Scientist: The target is an arsenate reductase like protein from Spirochaeta thermophila: MVCIWRCEVNIIVYGTRKCRNTQKAIRFFKERRIPVQFFDLTERPFSPGEARKIAQALGNDVIDTESRLYRERLAFMEVSLEELLLEHPGALRTPVVREGTRITAGYVPEVWSSWFS

The starting binder is a nanobody, numbered sequentially along its chain: QVQLVESGGGLVQAGGSLRLSCAASGRTFSLKLMGWFRQAPGKEREFVAAIDLSRGTTYYADSVKGRFTISRDNAKNTVYLQMNSLKPEDTAVYYCAAATSISVGVLRLRAMDYWGQGTQVTVSS

This is the structural model for those sequences.
């Protein structure tokens, strides 16, 4: 494989500090000495561009349908998936993990391992 | 293709109970949610209750909470609506509905992919 313009690996973990699966994801990458950037959704929201890319990649899989916010409110609302990402991070299946165009939701270390083998 | 067939409707006195059934057939493996809507004369069809077929999570309209219970049998192809403490305001045609994905707003009419023919429930005073 020839990598001319983009030889950099960049892992972004979107989540919250209190989310156990987010903590586990950060630990997964650090233990393997893979650089990781943590994006704390309690400190700032996604940009519209990020929300659109995540929505396109994951579709409804990004929704935590067991969350109280989804069960009690979002299941009844006419809200786009992009709006859910921008305005309602409490209903997301965190962590959202991104490496370039590859995006996952939830704790899926088997998938992440395959990115770097 | 999925077909939904309701049964169990009828006439009951206020305060009474009925149990509706909805049997699904066809490509039922594609279904993620099943539920009930109702339409009273002169009104728009409204959400009543639903169940997530994989996780078992249940949802209820405020007007039926505590009185109606949605459940499914072990075969996963039939859902039930147990309606207790019925009121004349519950009089409507009850429709079974199903969705193939669980989205934001999954409990809105537009999110349903399949509908049954409806069964009449009439609650007399």

How does it sit?

Colleague: Every structure and binding outcome here comes from computation, not measurement. The binder's CDR3 follows a target helix into the adjoining loop. Binder Ser103 forms a backbone hydrogen bond to target Tyr70, while Gly105, Val106 and Leu107 bond backbone to backbone with target Leu74, Ala75 and Met77. Binder Ile102, Val104 and Leu107 add nonpolar contacts, and Arg108 and Arg110 form salt bridges with target Glu78.

In CDR2, Arg55 pairs with target Glu66, and Thr57 and Tyr59 lie against target Arg71. Framework Phe47 meets target Phe76. Each variant's mutations go into the template, meaning the best binder so far.

Scientist: Is predicted binding worse or better with tryptophan in place of Ser101?

Colleague: Far worse. This CDR3 serine only grazes target Asn60, and with tryptophan the model cannot place the binder reliably. The large ring may crowd the loop.

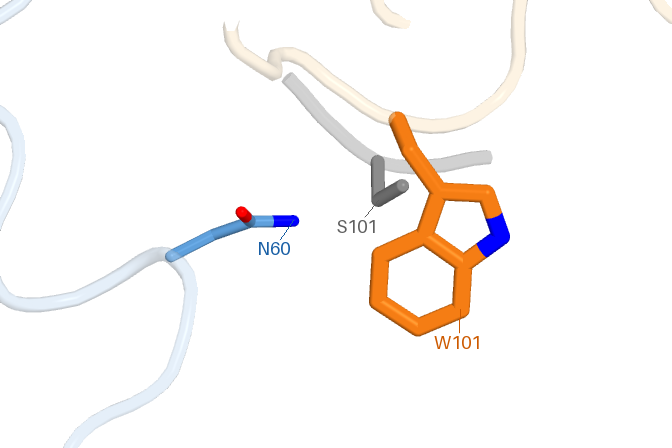
Tryptophan in place of Ser101 near target Asn60, with the old side chain gray, the new one orange and target residues blue. Throughout, dashed lines are the polar contacts of just the one model drawn; a bond that most other predictions lack is treated as absent in the text.

Scientist: What's the computed outcome of tryptophan in place of Tyr59?

Colleague: An improvement, so this becomes the template. Tyrosine rests against target Arg71 and Ala75. Tryptophan keeps those contacts, reaches Tyr70 and Phe76, and hydrogen-bonds to the Arg71 backbone. Its broader ring and NH donor seem to suit this helical surface. Binder Ser101 also gains a hydrogen bond to target Asn60.

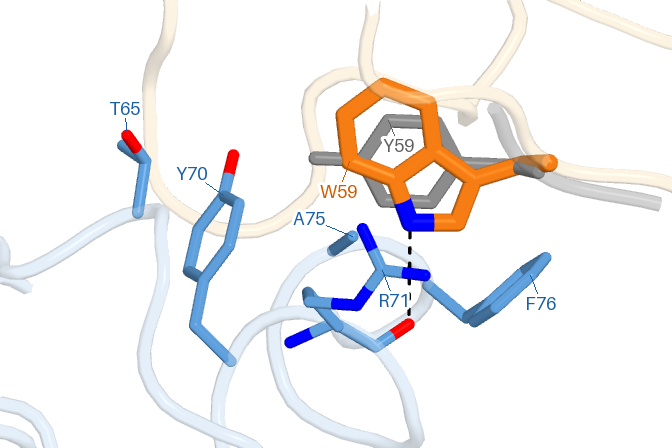
Tryptophan in place of Tyr59, with target Tyr70, Arg71, Ala75 and Phe76.

Scientist: True or false: with alanine in place of Arg55, tyrosine in place of Ser103 and glutamine in place of Arg108, predicted binding is weaker than the template's.

Colleague: True, much weaker, and no dependable arrangement emerges. In the template, Arg55 touches target Glu66, Ser103 bonds to target Tyr70, and Arg108 contacts target Phe76 and Glu78. Lost charge pairing or added bulk could matter, but the mutations cannot be separated.

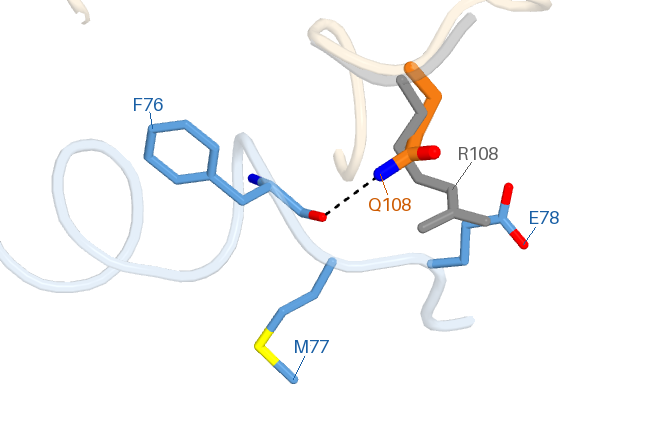
Glutamine in place of Arg108, with target Phe76, Met77 and Glu78.

Scientist: Does tryptophan in place of Leu107 make modelled binding worse or better?

Colleague: Much worse, with the binder's position left uncertain. Leucine fits against target Ala75 and Phe76 while its backbone bonds to Ala75. A bulky ring may be unable to fit without disturbing that bond.

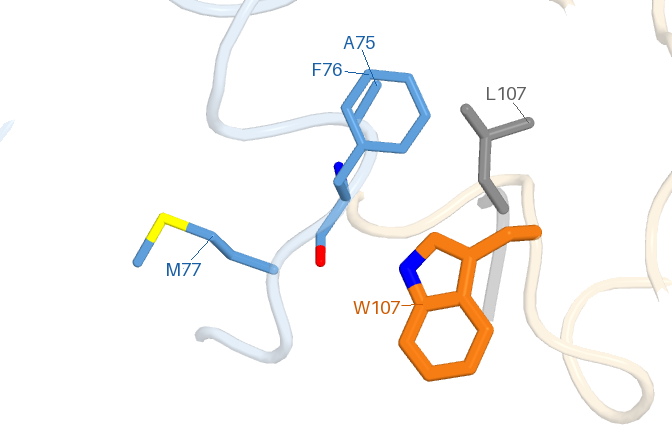
Tryptophan in place of Leu107, with target Ala75, Phe76 and Met77.

Scientist: What is predicted for methionine in place of Thr58?

Colleague: No meaningful shift, so the template stays. This CDR2 threonine just brushes target Arg71, and methionine makes no lasting contact. The side chain appears peripheral to the interface.

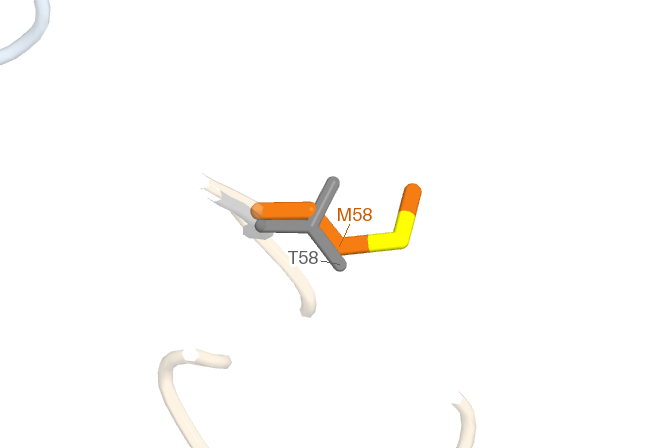
Methionine in place of Thr58, with no target residue close enough to draw.

Scientist: True or false: proline in place of Gly105, with asparagine in place of Arg110, is expected to bind less tightly.

Colleague: True, far less tightly, and the model settles on no clear complex. Gly105 makes backbone bonds with target Leu74 and Met77, whereas proline lacks an amide hydrogen and restricts backbone shape. Asparagine cannot replace arginine's salt bridge to target Glu78. Either could contribute.

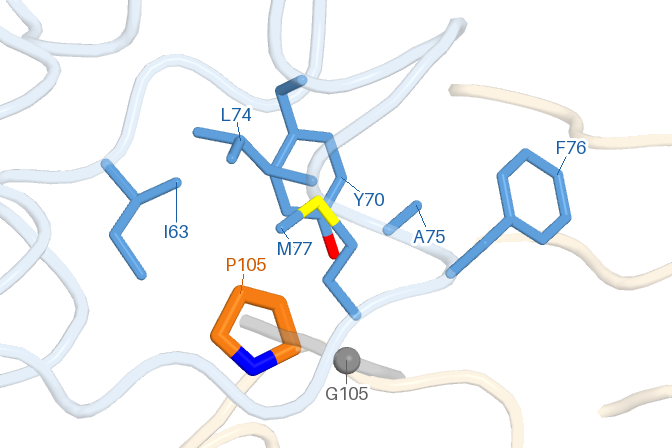
Proline in place of Gly105, with target Tyr70, Leu74, Ala75 and Met77.

Scientist: Is asparagine in place of Ser103 worse or better for predicted binding?

Colleague: Far worse. The backbone bond to target Tyr70 survives, although binder Ser101 loses its bond to target Asn60. That hardly explains so large a drop. Serine's small size may matter to the loop's fit.

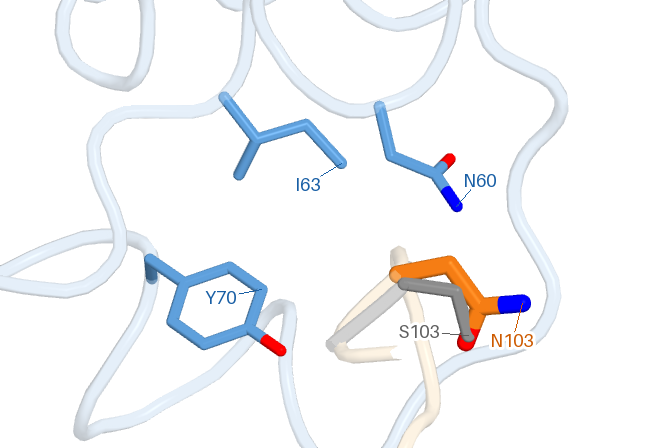
Asparagine in place of Ser103, with target Asn60, Ile63 and Tyr70.

Scientist: What's the modelled outcome of valine in place of Leu107?

Colleague: A large reduction. Valine keeps the backbone bond to target Ala75 and the contact with Phe76, but no longer nestles against Ala75. Binder Arg108 also loses touch with Phe76. With both valine and tryptophan faring poorly, leucine's particular shape seems important.

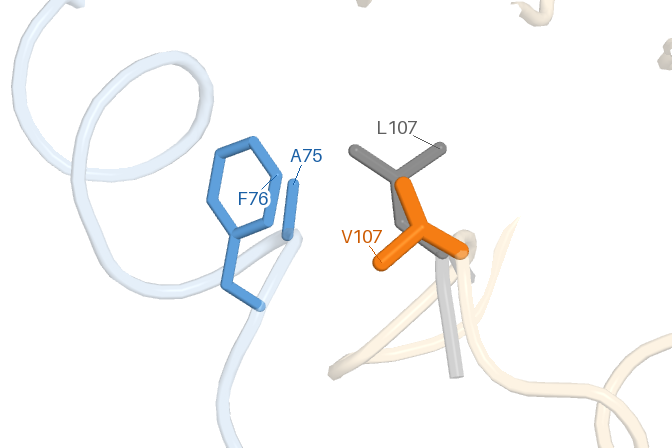
Valine in place of Leu107, with target Ala75 and Phe76.

Scientist: True or false: glutamate in place of Arg55, threonine in place of Val104 and alanine in place of Val106 together weaken predicted binding.

Colleague: False; it is predicted to bind more tightly, and all three mutations enter the template. Val104 touches target Ile63, Leu74 and Val79. Threonine keeps only Val79, but adds a hydrogen bond to its backbone. Ala106 preserves the backbone bond to target Ala75, which needs no particular side chain.

Glu55 still touches target Glu66, now bringing like charges together. The binder's Ser101 bond to Asn60 and Arg108's close contact with Glu78 also go. Threonine's new bond may outweigh these costs, though no mutation is isolated.

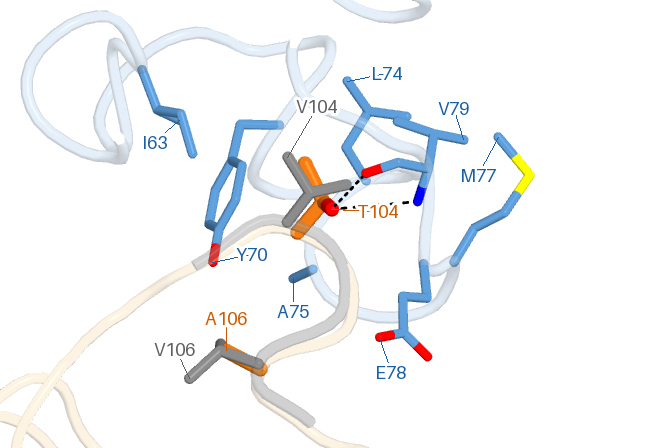
Threonine in place of Val104 and alanine in place of Val106, with target Leu74, Ala75 and Val79.

Scientist: Is computed binding worse or better with glutamate in place of Thr104 and alanine in place of Leu107?

Colleague: Far worse, with no trustworthy placement. Glutamate puts a longer, charged group where threonine bonds to target Val79, and alanine removes most of the side chain that meets target Ala75 and Phe76. Both are plausible causes.

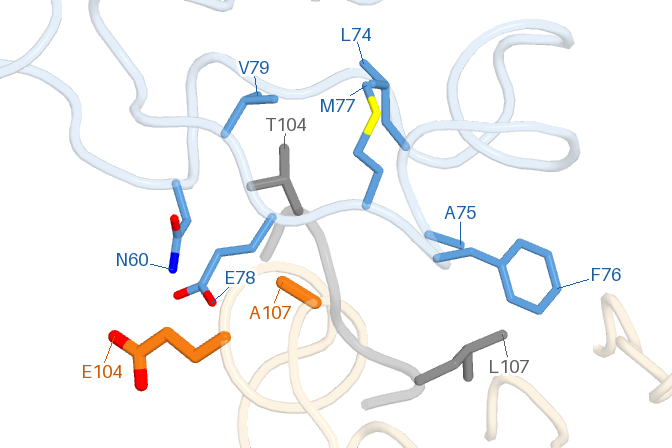
Glutamate in place of Thr104 and alanine in place of Leu107, laid onto the template's pose near target Ala75, Phe76 and Val79.

Scientist: What's the predicted result of lysine in place of Arg110?

Colleague: Essentially no change, and the template keeps arginine. Lysine forms the same salt bridge to target Glu78, suggesting that either positive side chain serves.

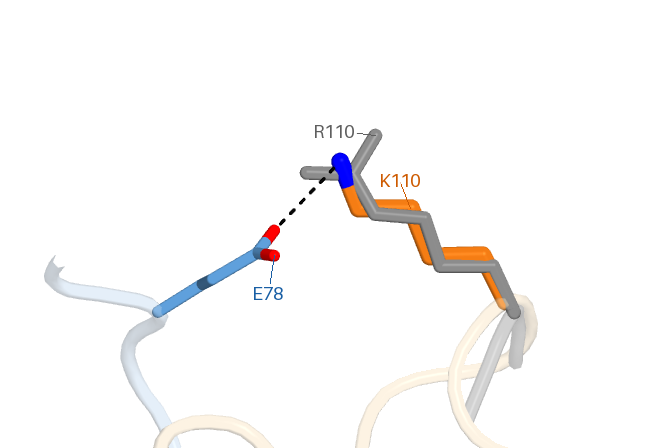
Lysine in place of Arg110, with target Glu78.

Scientist: True or false: asparagine in place of Glu55, with serine in place of Thr104, lowers predicted affinity.

Colleague: True, it is expected to bind less tightly. Asparagine removes the like-charge pairing with target Glu66, and both it and binder Asp52 gain hydrogen bonds to target Thr65. Serine keeps the bond to target Val79's backbone but lies against Glu78 instead of Val79. Losing threonine's methyl group may cost more than the new bonds return, though the pair leaves that open.

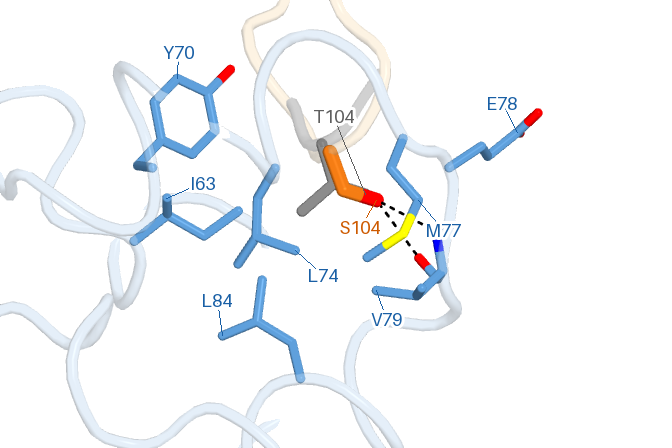
Serine in place of Thr104, with target Met77, Glu78 and Val79.

Scientist: Is modelled binding worse or better with arginine in place of Ser101, tyrosine in place of Ser103 and serine in place of Leu107?

Colleague: Much worse, and how the proteins meet is unresolved. Large side chains replace the serines near target Asn60 and Tyr70, while a small polar one replaces leucine against Ala75 and Phe76. Each position has already proved sensitive alone, so any could be responsible.

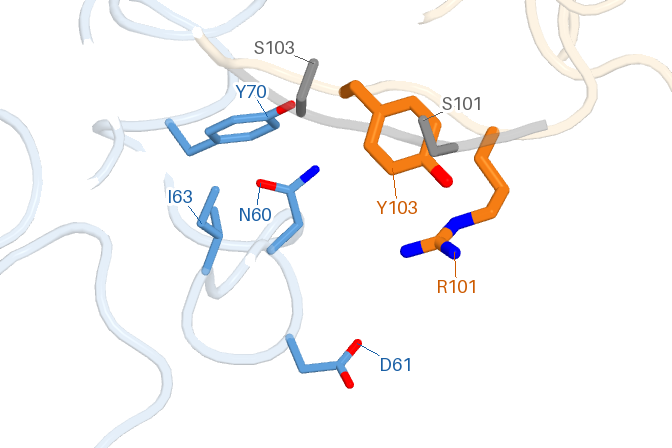
Arginine in place of Ser101 and tyrosine in place of Ser103, with target Asn60, Asp61, Ile63 and Tyr70.

Scientist: What outcome is computed for glutamate in place of Ser103?

Colleague: A reduction. The backbone bond to target Tyr70 remains, and binder Thr104 gains contact with target Glu78, so the contacts don't explain the loss. As with asparagine, a larger side chain fares worse than serine.

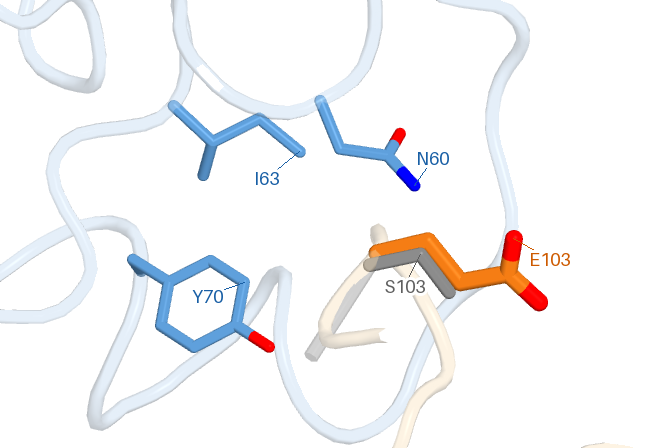
Glutamate in place of Ser103, with target Asn60, Ile63 and Tyr70.

Scientist: True or false: isoleucine in place of both Thr104 and Arg108 gives weaker predicted binding.

Colleague: True, far weaker, with no convincing docked structure. Isoleucine lacks the hydroxyl that threonine offers target Val79. Arg108 only skims target Phe76 and Glu78 in this template, but replacing it removes a positive charge near that glutamate. Their separate effects are unknown.

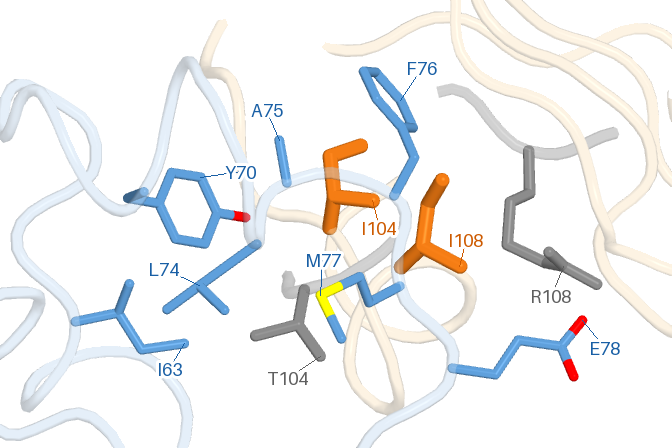
Isoleucine in place of Thr104 and Arg108, with target Leu74, Phe76, Met77 and Glu78.

Scientist: What about tryptophan in place of Gly105, isoleucine in place of Leu107 and leucine in place of Arg108: worse or better?

Colleague: Far worse in the prediction, which yields no reliable complex. Tryptophan adds bulk where glycine bonds to target Leu74 and Met77, isoleucine reshapes the side chain facing Ala75 and Phe76, and leucine removes the charge near Glu78. Crowding is plausible, but no single cause stands out.

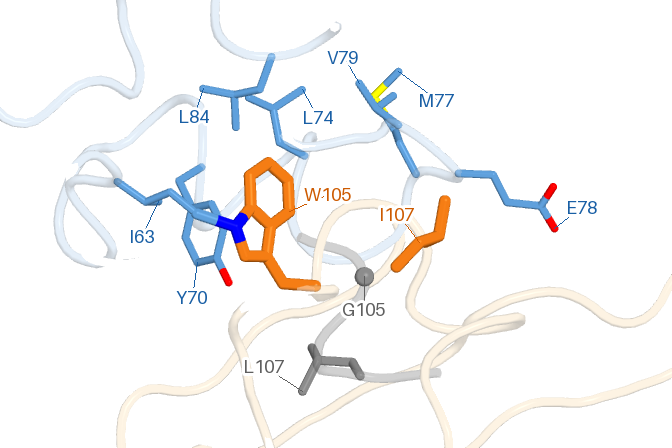
Tryptophan in place of Gly105 and isoleucine in place of Leu107, with target Tyr70, Leu74 and Met77.

Scientist: What's the predicted outcome of isoleucine in place of Asp52 and glycine in place of Glu55?

Colleague: An improvement, and both join the template. Isoleucine, like aspartate, only grazes target Thr65, while glycine gives up the contact with target Glu66. Removing two negative charges from CDR2 may ease repulsion from that glutamate. Yet the earlier variant with Asn55 also removed one and fared worse, alongside Ser104, so the explanation is tentative.

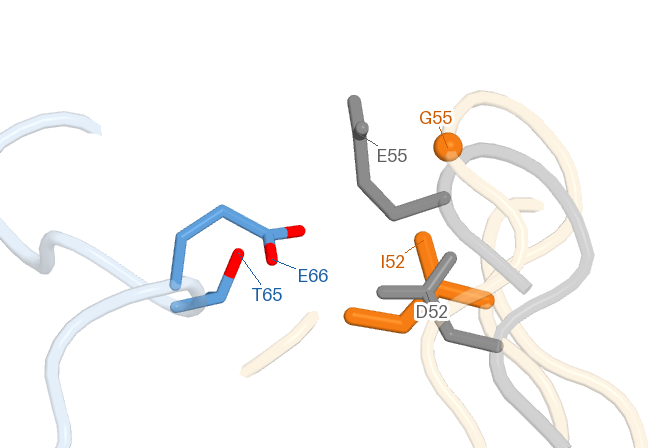
Isoleucine in place of Asp52 and glycine in place of Glu55, with target Thr65 and Glu66.

Scientist: True or false: threonine in place of Gly105 is modelled to bind less tightly.

Colleague: True, by a wide margin, and the binder has no well-defined position. This mutation isolates the residue whose backbone bonds to target Leu74 and Met77. That close approach probably needs glycine's small size or backbone freedom, consistent with the proline and tryptophan variants.

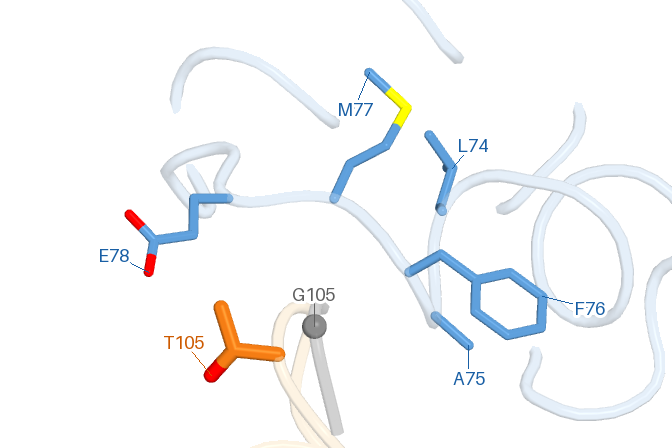
Threonine in place of Gly105, with target Leu74, Ala75, Phe76 and Met77.

Scientist: Which design is best overall?

Colleague: The one carrying Ile52, Gly55, Trp59, Thr104 and Ala106: QVQLVESGGGLVQAGGSLRLSCAASGRTFSLKLMGWFRQAPGKEREFVAAIILSGGTTWYADSVKGRFTISRDNAKNTVYLQMNSLKPEDTAVYYCAAATSISTGALRLRAMDYWGQGTQVTVSS

Its predicted binding is far better than the starting design's, and its interface is modelled with confidence. Binder Thr57 now hydrogen-bonds to target Glu66, and both Arg108 and Arg110 form salt bridges with Glu78.

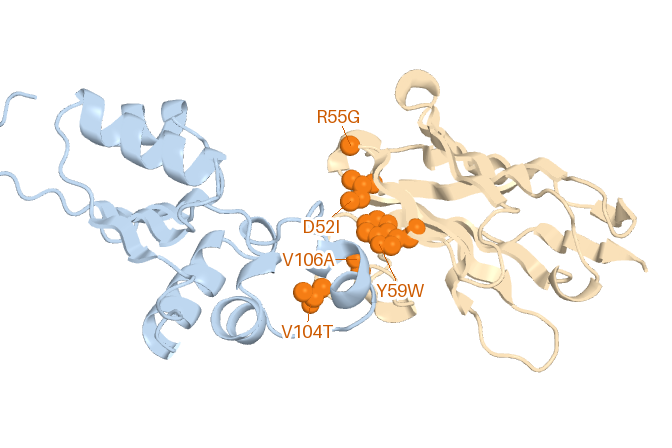
The whole final complex, with the target pale blue, the binder pale orange and side chains that differ from the start as orange spheres.

Scientist: So what does this target want from a binder?

Colleague: The predictions favor a CDR3 that hydrogen-bonds along target Tyr70 to Val79, with small serines at binder positions 101 and 103, glycine at 105, and leucine at 107 against target Ala75 and Phe76. Tryptophan at binder position 59 covers the same helix and is the one gain traced to a single mutation.

With less certainty, they favor threonine at 104 for target Val79, positive side chains at 108 and 110 near target Glu78, and uncharged residues at 52 and 55. Alanine suffices at 106, and lysine works at 110. They disfavor enlarging binder residues 101, 103 or 105, or making Leu107 either shorter or bulkier.